# Side-chain replacements in a minibinder against Cpp29

Target, the bacterial protein Cpp29: MAYPLLGTKIVLDEEKILREGKYNLEDMYKAIDEIAQDCKLIKKDKYTYHCMGDKNDLARLGNFVYGNLMEIAWFTKNIKEWIWISEKEGNEELIGDEMGVW

Starting design, a 94-residue minibinder: SLEDLIGELAEVTEAIARALFARYGVTDPEIIEALIARAKEDQRDFTERFYREVKAASDGGLSEAEIEEVTYENVVNVITRSLTLRVKEIAAAQ

This is the structural model for those sequences.
Amino acid sequence: MAYPLLGTKIVLDEEKILREGKYNLEDMYKAIDEIAQDCKLIKKDKYTYHCMGDKNDLARLGNFVYGNLMEIAWFTKNIKEWIWISEKEGNEELIGDEMGVW
Amino acid sequence: SLEDLIGELAEVTEAIARALFARYGVTDPEIIEALIARAKEDQRDFTERFYREVKAASDGGLSEAEIEEVTYENVVNVITRSLTLRVKEIAAAQ
Repeated sequence: MAYPLLGTKIVLDEEKILREGKYNLEDMYKAIDEIAQDCKLIKKDKYTYHCMGDKNDLARLGNFVYGNLMEIAWFTKNIKEWIWISEKEGNEELIGDEMGVW
Repeated sequence: SLEDLIGELAEVTEAIARALFARYGVTDPEIIEALIARAKEDQRDFTERFYREVKAASDGGLSEAEIEEVTYENVVNVITRSLTLRVKEIAAAQ
């Protein structure tokens, strides 16, 4: 039986990042990609990562989102769109009152 | 119940945080209490999300106790990694 799709979509505030000039935009996406790879996520396109489709999917996605990215100030202060992708539960915006940045 | 699980995980979160503070030498009580309060708030949010995902993926094949057990295991793993990063960053800023 195939496991339901889990994943995340990440869009940085690219206009803000380029305007402020504090960070290199392409380096930021590369860092996110490296963290995703370490958490065993599969990059589907520039913004989108999917889980591999096995019993560890939730743990890996949770580690990527909550165990890594949520704790990184350069990420949380520069995020524009951040979606939890769930085939079973539907997609949900992670940016909000309960899922705020530091 | 889910609320009982959240309460248990809040206590676990505090215990893990205090062990990490001791390990990395964070002693400022204002920093300690602020981080614990924030970590408990964060764990409630992702405990609720993980519970929903485990329940949905089980498709009726797990009892409530089994759903809670799997959720607990996933949340503890995430809490530990999240708090380790936070505490190490705080310690480095000292």

The site on Cpp29 has a helical face, where L58, A59, G62 and Y66 form a largely nonpolar patch that leads past N63, G67 and N68 to the acidic E71. Beside it, target strands present W84, S86 and E92, and a loop carries K88 and E89.

The binder meets this site with two helices. Helix 2 lays F46 and F50 on the nonpolar patch and reaches the strands with R49, R52 and E53, while helix 3 follows the helical face from binder N74 to R86. All structures and binding effects are predictions from computer-built interfaces, not measurements.

## Helix 2 at the nonpolar patch and strands

Round 1 replaces binder F50→A, and the modelled interaction gets much stronger. F50 lies against target L58, G62 and Y66, whereas alanine touches only L58. Elsewhere, binder D45 gains a hydrogen bond to target Y66, and binder R38 gains one to the target M70 backbone plus a salt bridge to E71, although helix 3 gives up some contacts. The bulky ring may have kept helix 2 from settling onto the target. A50 is carried forward in the running best.

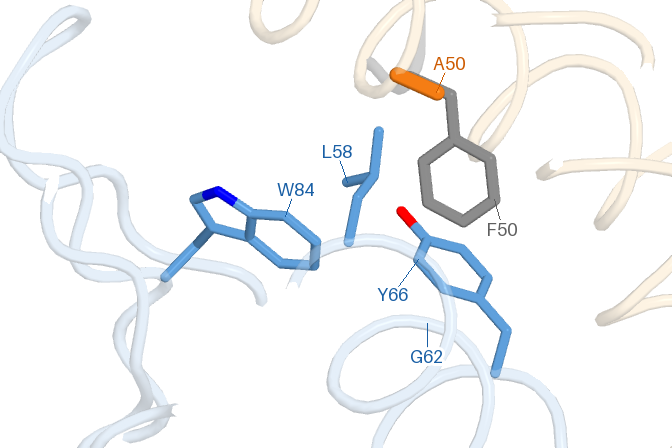
Binder F50→A, with the old side chain in gray, the new one in orange, and target L58, G62, Y66 and W84 in blue. The close-ups each come from a single predicted structure, whose polar contacts are dashed; a bond that most other predictions lack is treated as absent in the text.

Round 2 combines R49→H with A56→Q and ranks far worse than the running best. Binder R49 hydrogen-bonds to target Y66, rests on W84 and forms a salt bridge with E92, while binder A56 sits against target K88 and E89. The shorter, mostly neutral histidine is unlikely to do all that arginine does, but the variant cannot be placed reliably on the target, and neither replacement can be singled out.

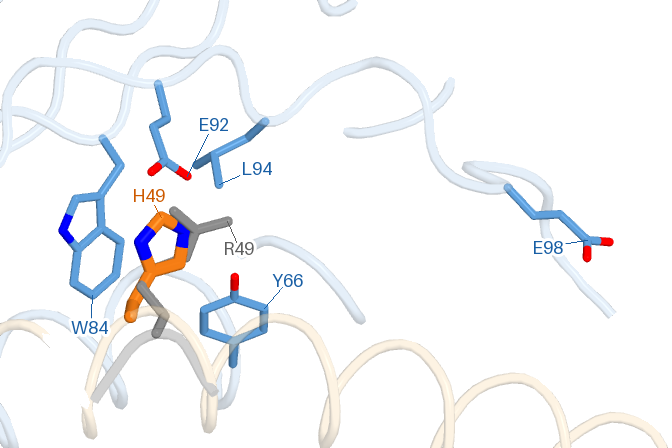
Binder R49→H with target Y66, W84 and E92.

With F46→V in round 3, the modelled interaction becomes much weaker. The binder's phenylalanine spans target L58, G62 and Y66; with valine, no dependable binding arrangement emerges. A small, branched side chain probably cannot cover the space above the glycine or reach the neighboring aromatic ring as well.

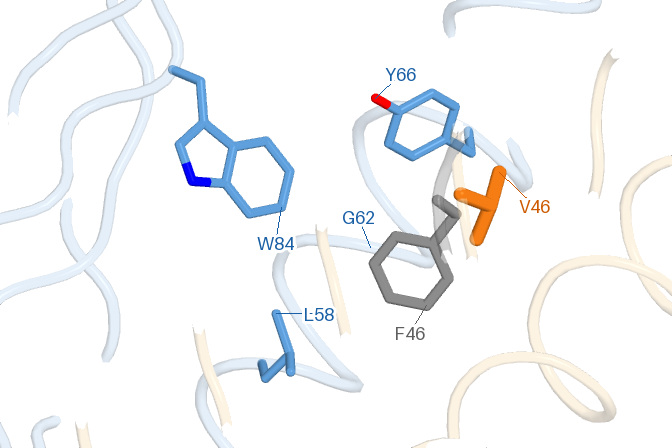
Binder F46→V beside target L58, G62, Y66 and W84.

Round 4 tries R49→I, which ranks worse. Isoleucine makes nonpolar contact with target Y66 and W84, but the salt bridge to target E92 disappears, as do the hydrogen bonds to Y66 from both binder R49 and D45.

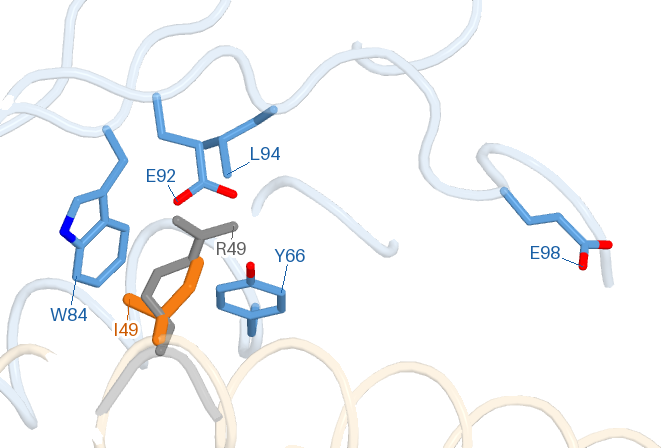
Binder R49→I among target Y66, W84 and E92.

In round 5, R49→L weakens the modelled interaction. Leucine retains only the contact with target W84, and the same polar links are lost. Two differently shaped hydrophobic residues thus fall short, suggesting that arginine's charged tip matters as well as its aliphatic stem.

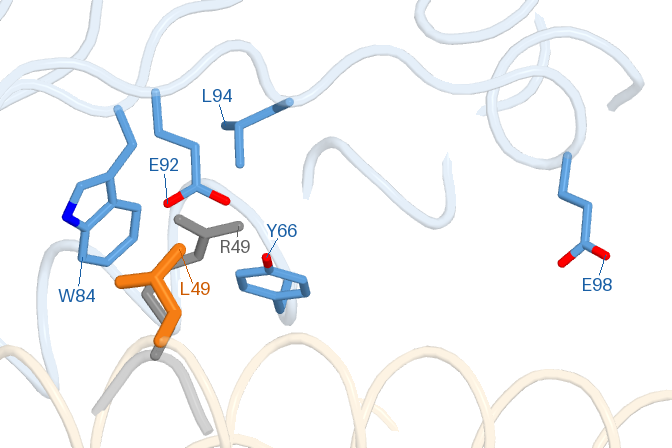
Binder R49→L near target Y66, W84 and E92.

Round 6 pairs R49→Y with A57→F, and the design ranks far worse. Large rings replace both the arginine that links target Y66, W84 and E92 and the alanine that touches target P4. Crowding or loss of charge could be responsible, but the modelled complex is too uncertain to show new contacts.

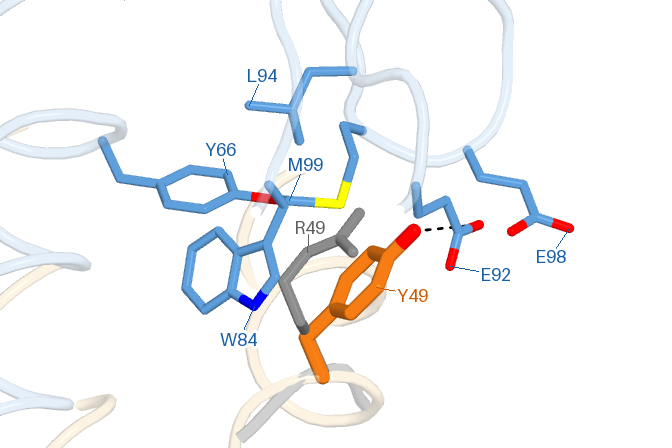
Binder R49→Y with target Y66, W84, E92 and M99.

## Helix 3 near target G67

The round 7 replacement, S82→I, ranks worse. Binder S82 only grazes target Y66 and G67, and isoleucine makes fuller contact with both. However, binder R38 loses its hydrogen bond to the target M70 backbone and its salt bridge to E71, so the local gain may come at the expense of the fit nearby.

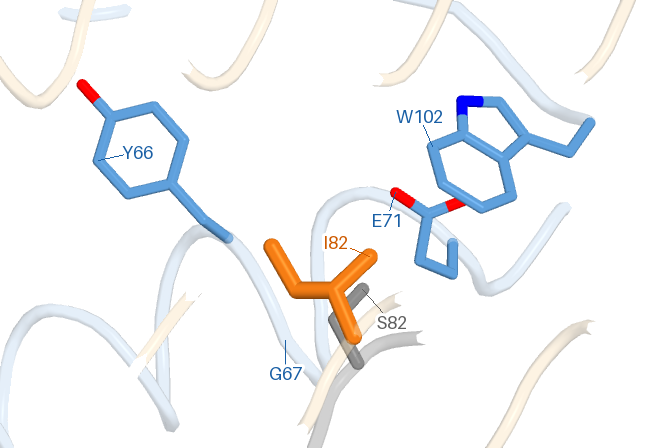
Binder S82→I beside target Y66, G67, E71 and W102.

## Helix 2 near target L58 and P4

Round 8 introduces A50→D and E53→N, giving a much weaker modelled interaction. In the running best, both positions touch target L58, and binder E53 also contacts target L6 and E89 and hydrogen-bonds to W84 and S86. The variant has no trustworthy placement. A charge against leucine and a side chain too short for those hydrogen bonds are both plausible causes.

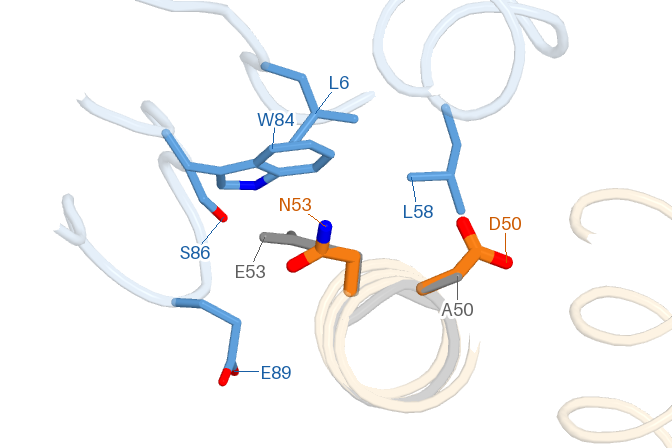
Binder A50→D and E53→N, laid onto the earlier design's pose, with target L6, L58, W84, S86 and E89.

Together, A57→Y and R81→K rank worse in round 9. Binder Y57 keeps the contact with target P4 and adds Y3, while binder K81 rests on target N63 as arginine does. The salt bridge from binder R38 to target E71 is lost, which may contribute, though it cannot be traced to either replacement alone.

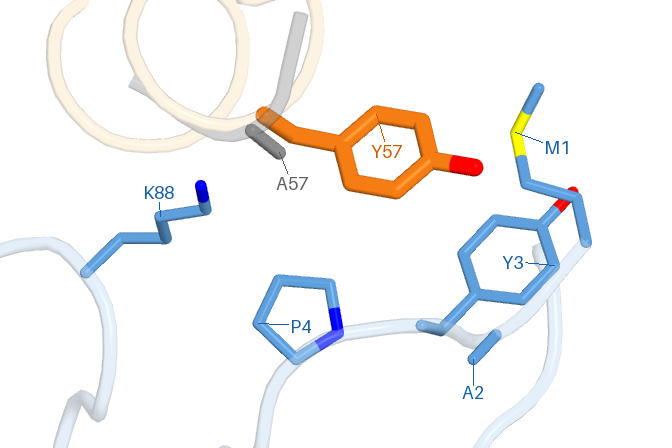
Binder A57→Y beside target Y3, P4 and K88.

## The target's helical face

Round 10 makes the replacement R81→Y, and the modelled interaction gets stronger. Where arginine contacts only target N63, tyrosine covers N63 and G67 and hydrogen-bonds to N68. Binder R86 also gains a hydrogen bond to the target G67 backbone, while binder N77 and V78 lose contacts with target N63. A flat ring with a polar tip appears to suit a glycine flanked by asparagines. Y81 joins A50 in the running best.

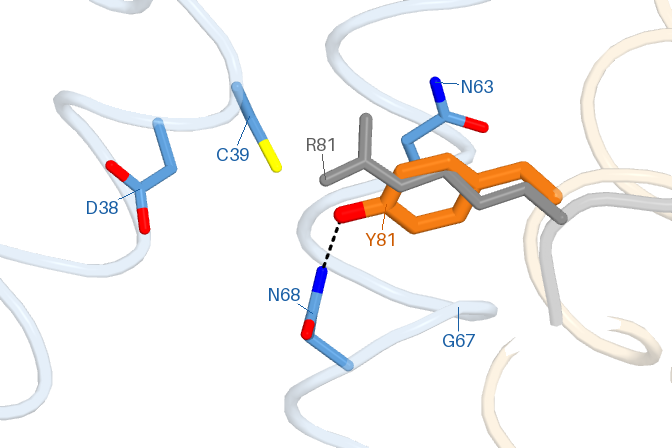
Binder R81→Y with target N63, G67 and N68.

In round 11, the combination of F46→M and S82→V ranks worse than this new running best. Methionine keeps the contact with target Y66 but loses L58 and G62, while valine settles against target Y66 and G67. Binder N74 and R86 lose hydrogen bonds to the target backbone, although R86 gains a salt bridge to target E71. Poorer coverage of the nonpolar patch would agree with round 3, but valine may share the cost.

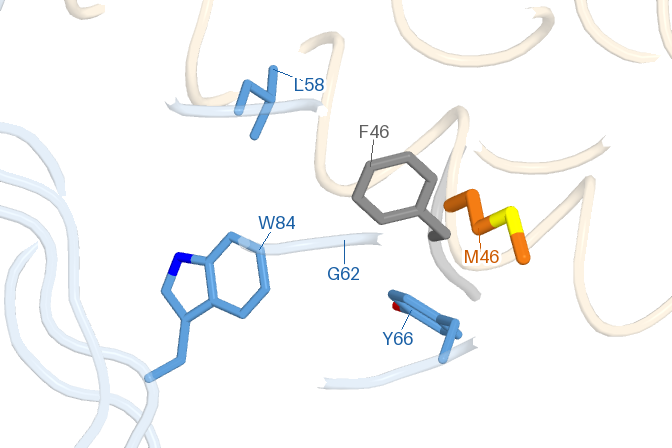
Binder F46→M near target L58, G62, Y66 and W84.

## Helix 2 beside the charged loop

Round 12 brings V54→I and A56→Q, and the modelled interaction weakens. Isoleucine turns a glancing contact with target L58 into a fuller one, glutamine meets target K88 and E89 as alanine does, and binder R52 gains a salt bridge to target E89. These contacts do not explain the decline.

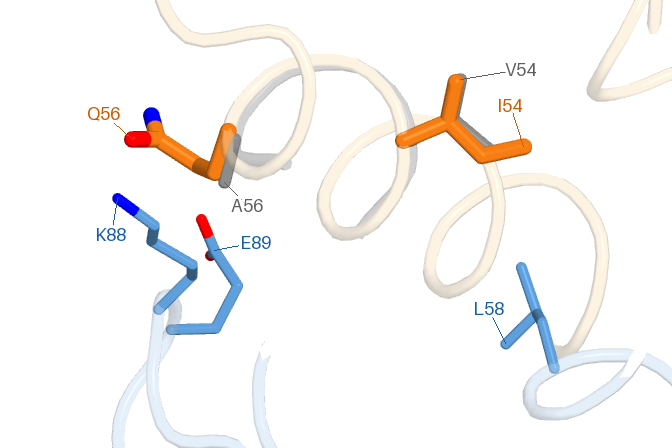
Binder V54→I and A56→Q with target L58, K88 and E89.

## Around target Y66 and E71

S82→F, in round 13, leaves the ranking essentially unchanged. In place of serine's faint contacts, phenylalanine lies against target G67 and E71. Binder D42 comes into contact with target Y66, and binder R52 loses its contact with target E89. The ring seems to be accommodated without net benefit, and the running best keeps S82.

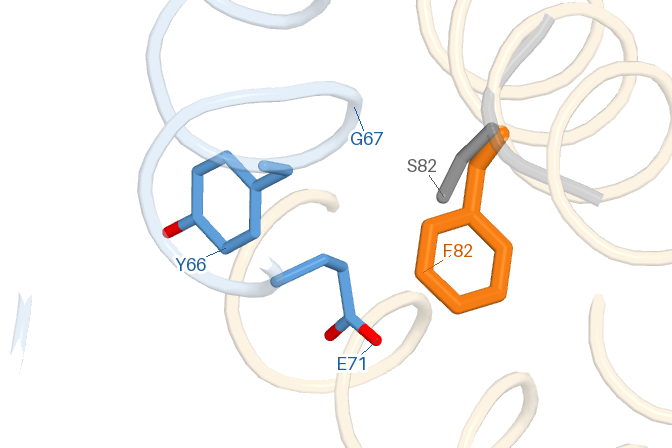
Binder S82→F beside target Y66, G67 and E71.

Round 14 combines D42→V with S82→F and ranks better. Binder D42, on helix 2, holds a negative charge close to target E71; valine removes that charge and rests on target Y66. Binder F82 makes the same contacts as in round 13. Because F82 alone is neutral, the gain points to V42, at least in this pairing, probably through reduced repulsion and a nonpolar fit to the tyrosine. Both replacements enter the running best.

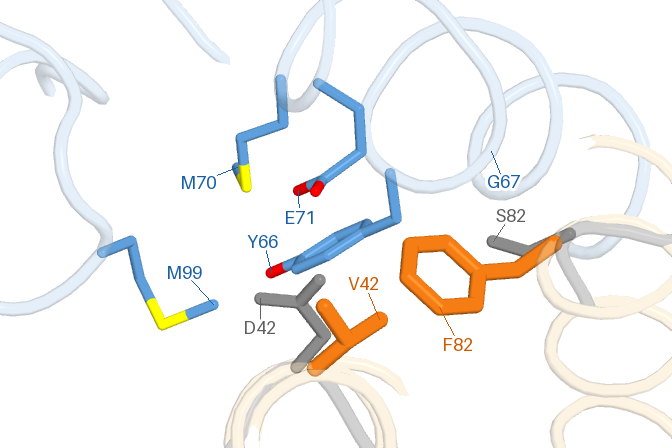
Binder D42→V and S82→F with target Y66, G67, M70, E71 and M99.

## The acidic edge at target E89 and E92

Round 15 reverses a charge with R52→E, and the modelled interaction stays about level. The salt bridge to target E92 is lost, and the new glutamate lies near the similarly charged target E89. These contacts would suggest a penalty; perhaps water screens the charges here. The running best retains R52.

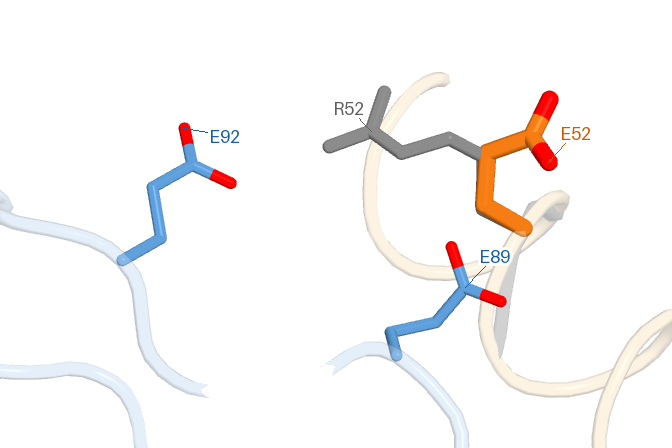
Binder R52→E near target E89 and E92.

In round 16, R49→E ranks worse. Glutamate touches target Y66 and W84 and hydrogen-bonds to W84, but gives up arginine's links to Y66 and E92 and brings negative charge close to target E89 and E92. Binder E53 also loses its own hydrogen bond to target W84. Positive charge appears to matter more at binder position 49 than at 52, in keeping with rounds 4 and 5.

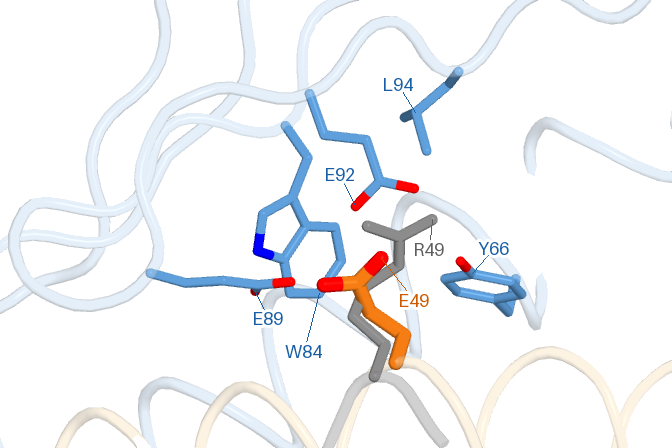
Binder R49→E among target Y66, W84, E89 and E92.

## The whole interface

The best design overall comes from round 14 and carries D42→V, F50→A, R81→Y and S82→F. It ranks far better than the start, and its interface is predicted with confidence.

Final sequence: SLEDLIGELAEVTEAIARALFARYGVTDPEIIEALIARAKEVQRDFTERAYREVKAASDGGLSEAEIEEVTYENVVNVITYFLTLRVKEIAAAQ

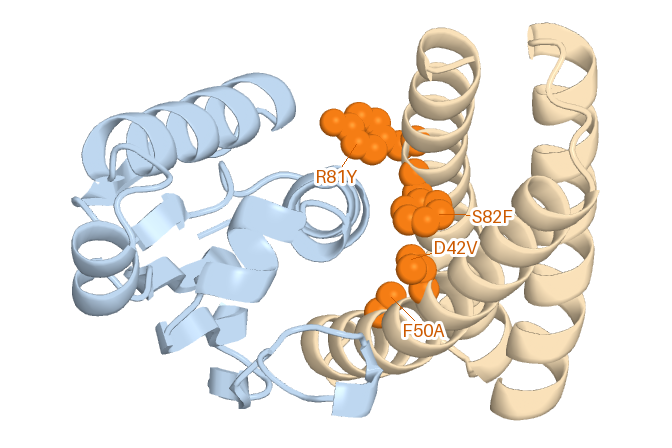
The final complex, with the target in pale blue, the binder in pale orange and side chains that differ from the start as orange spheres.

On binder helix 2, the predictions favor phenylalanine at 46 over target L58, G62 and Y66, a small alanine at 50, and a nonpolar valine at 42 in place of an acid near target E71. Position 49 favors arginine, which combines contact with target W84, a hydrogen bond to Y66 and a salt bridge to E92. Binder E53 supplies hydrogen bonds to target W84 and S86, although it is not tested alone, and position 52 accepts either charge.

On helix 3, the predictions favor tyrosine at 81, reaching target N63, G67 and N68. Binder position 82 accepts serine or phenylalanine, whereas variants with β-branched residues there rank worse. The predictions argue against shrinking binder F46, replacing R49 or restoring the ring at 50. Less firmly, since the evidence comes from paired replacements, they also argue against enlarging binder A56 and A57.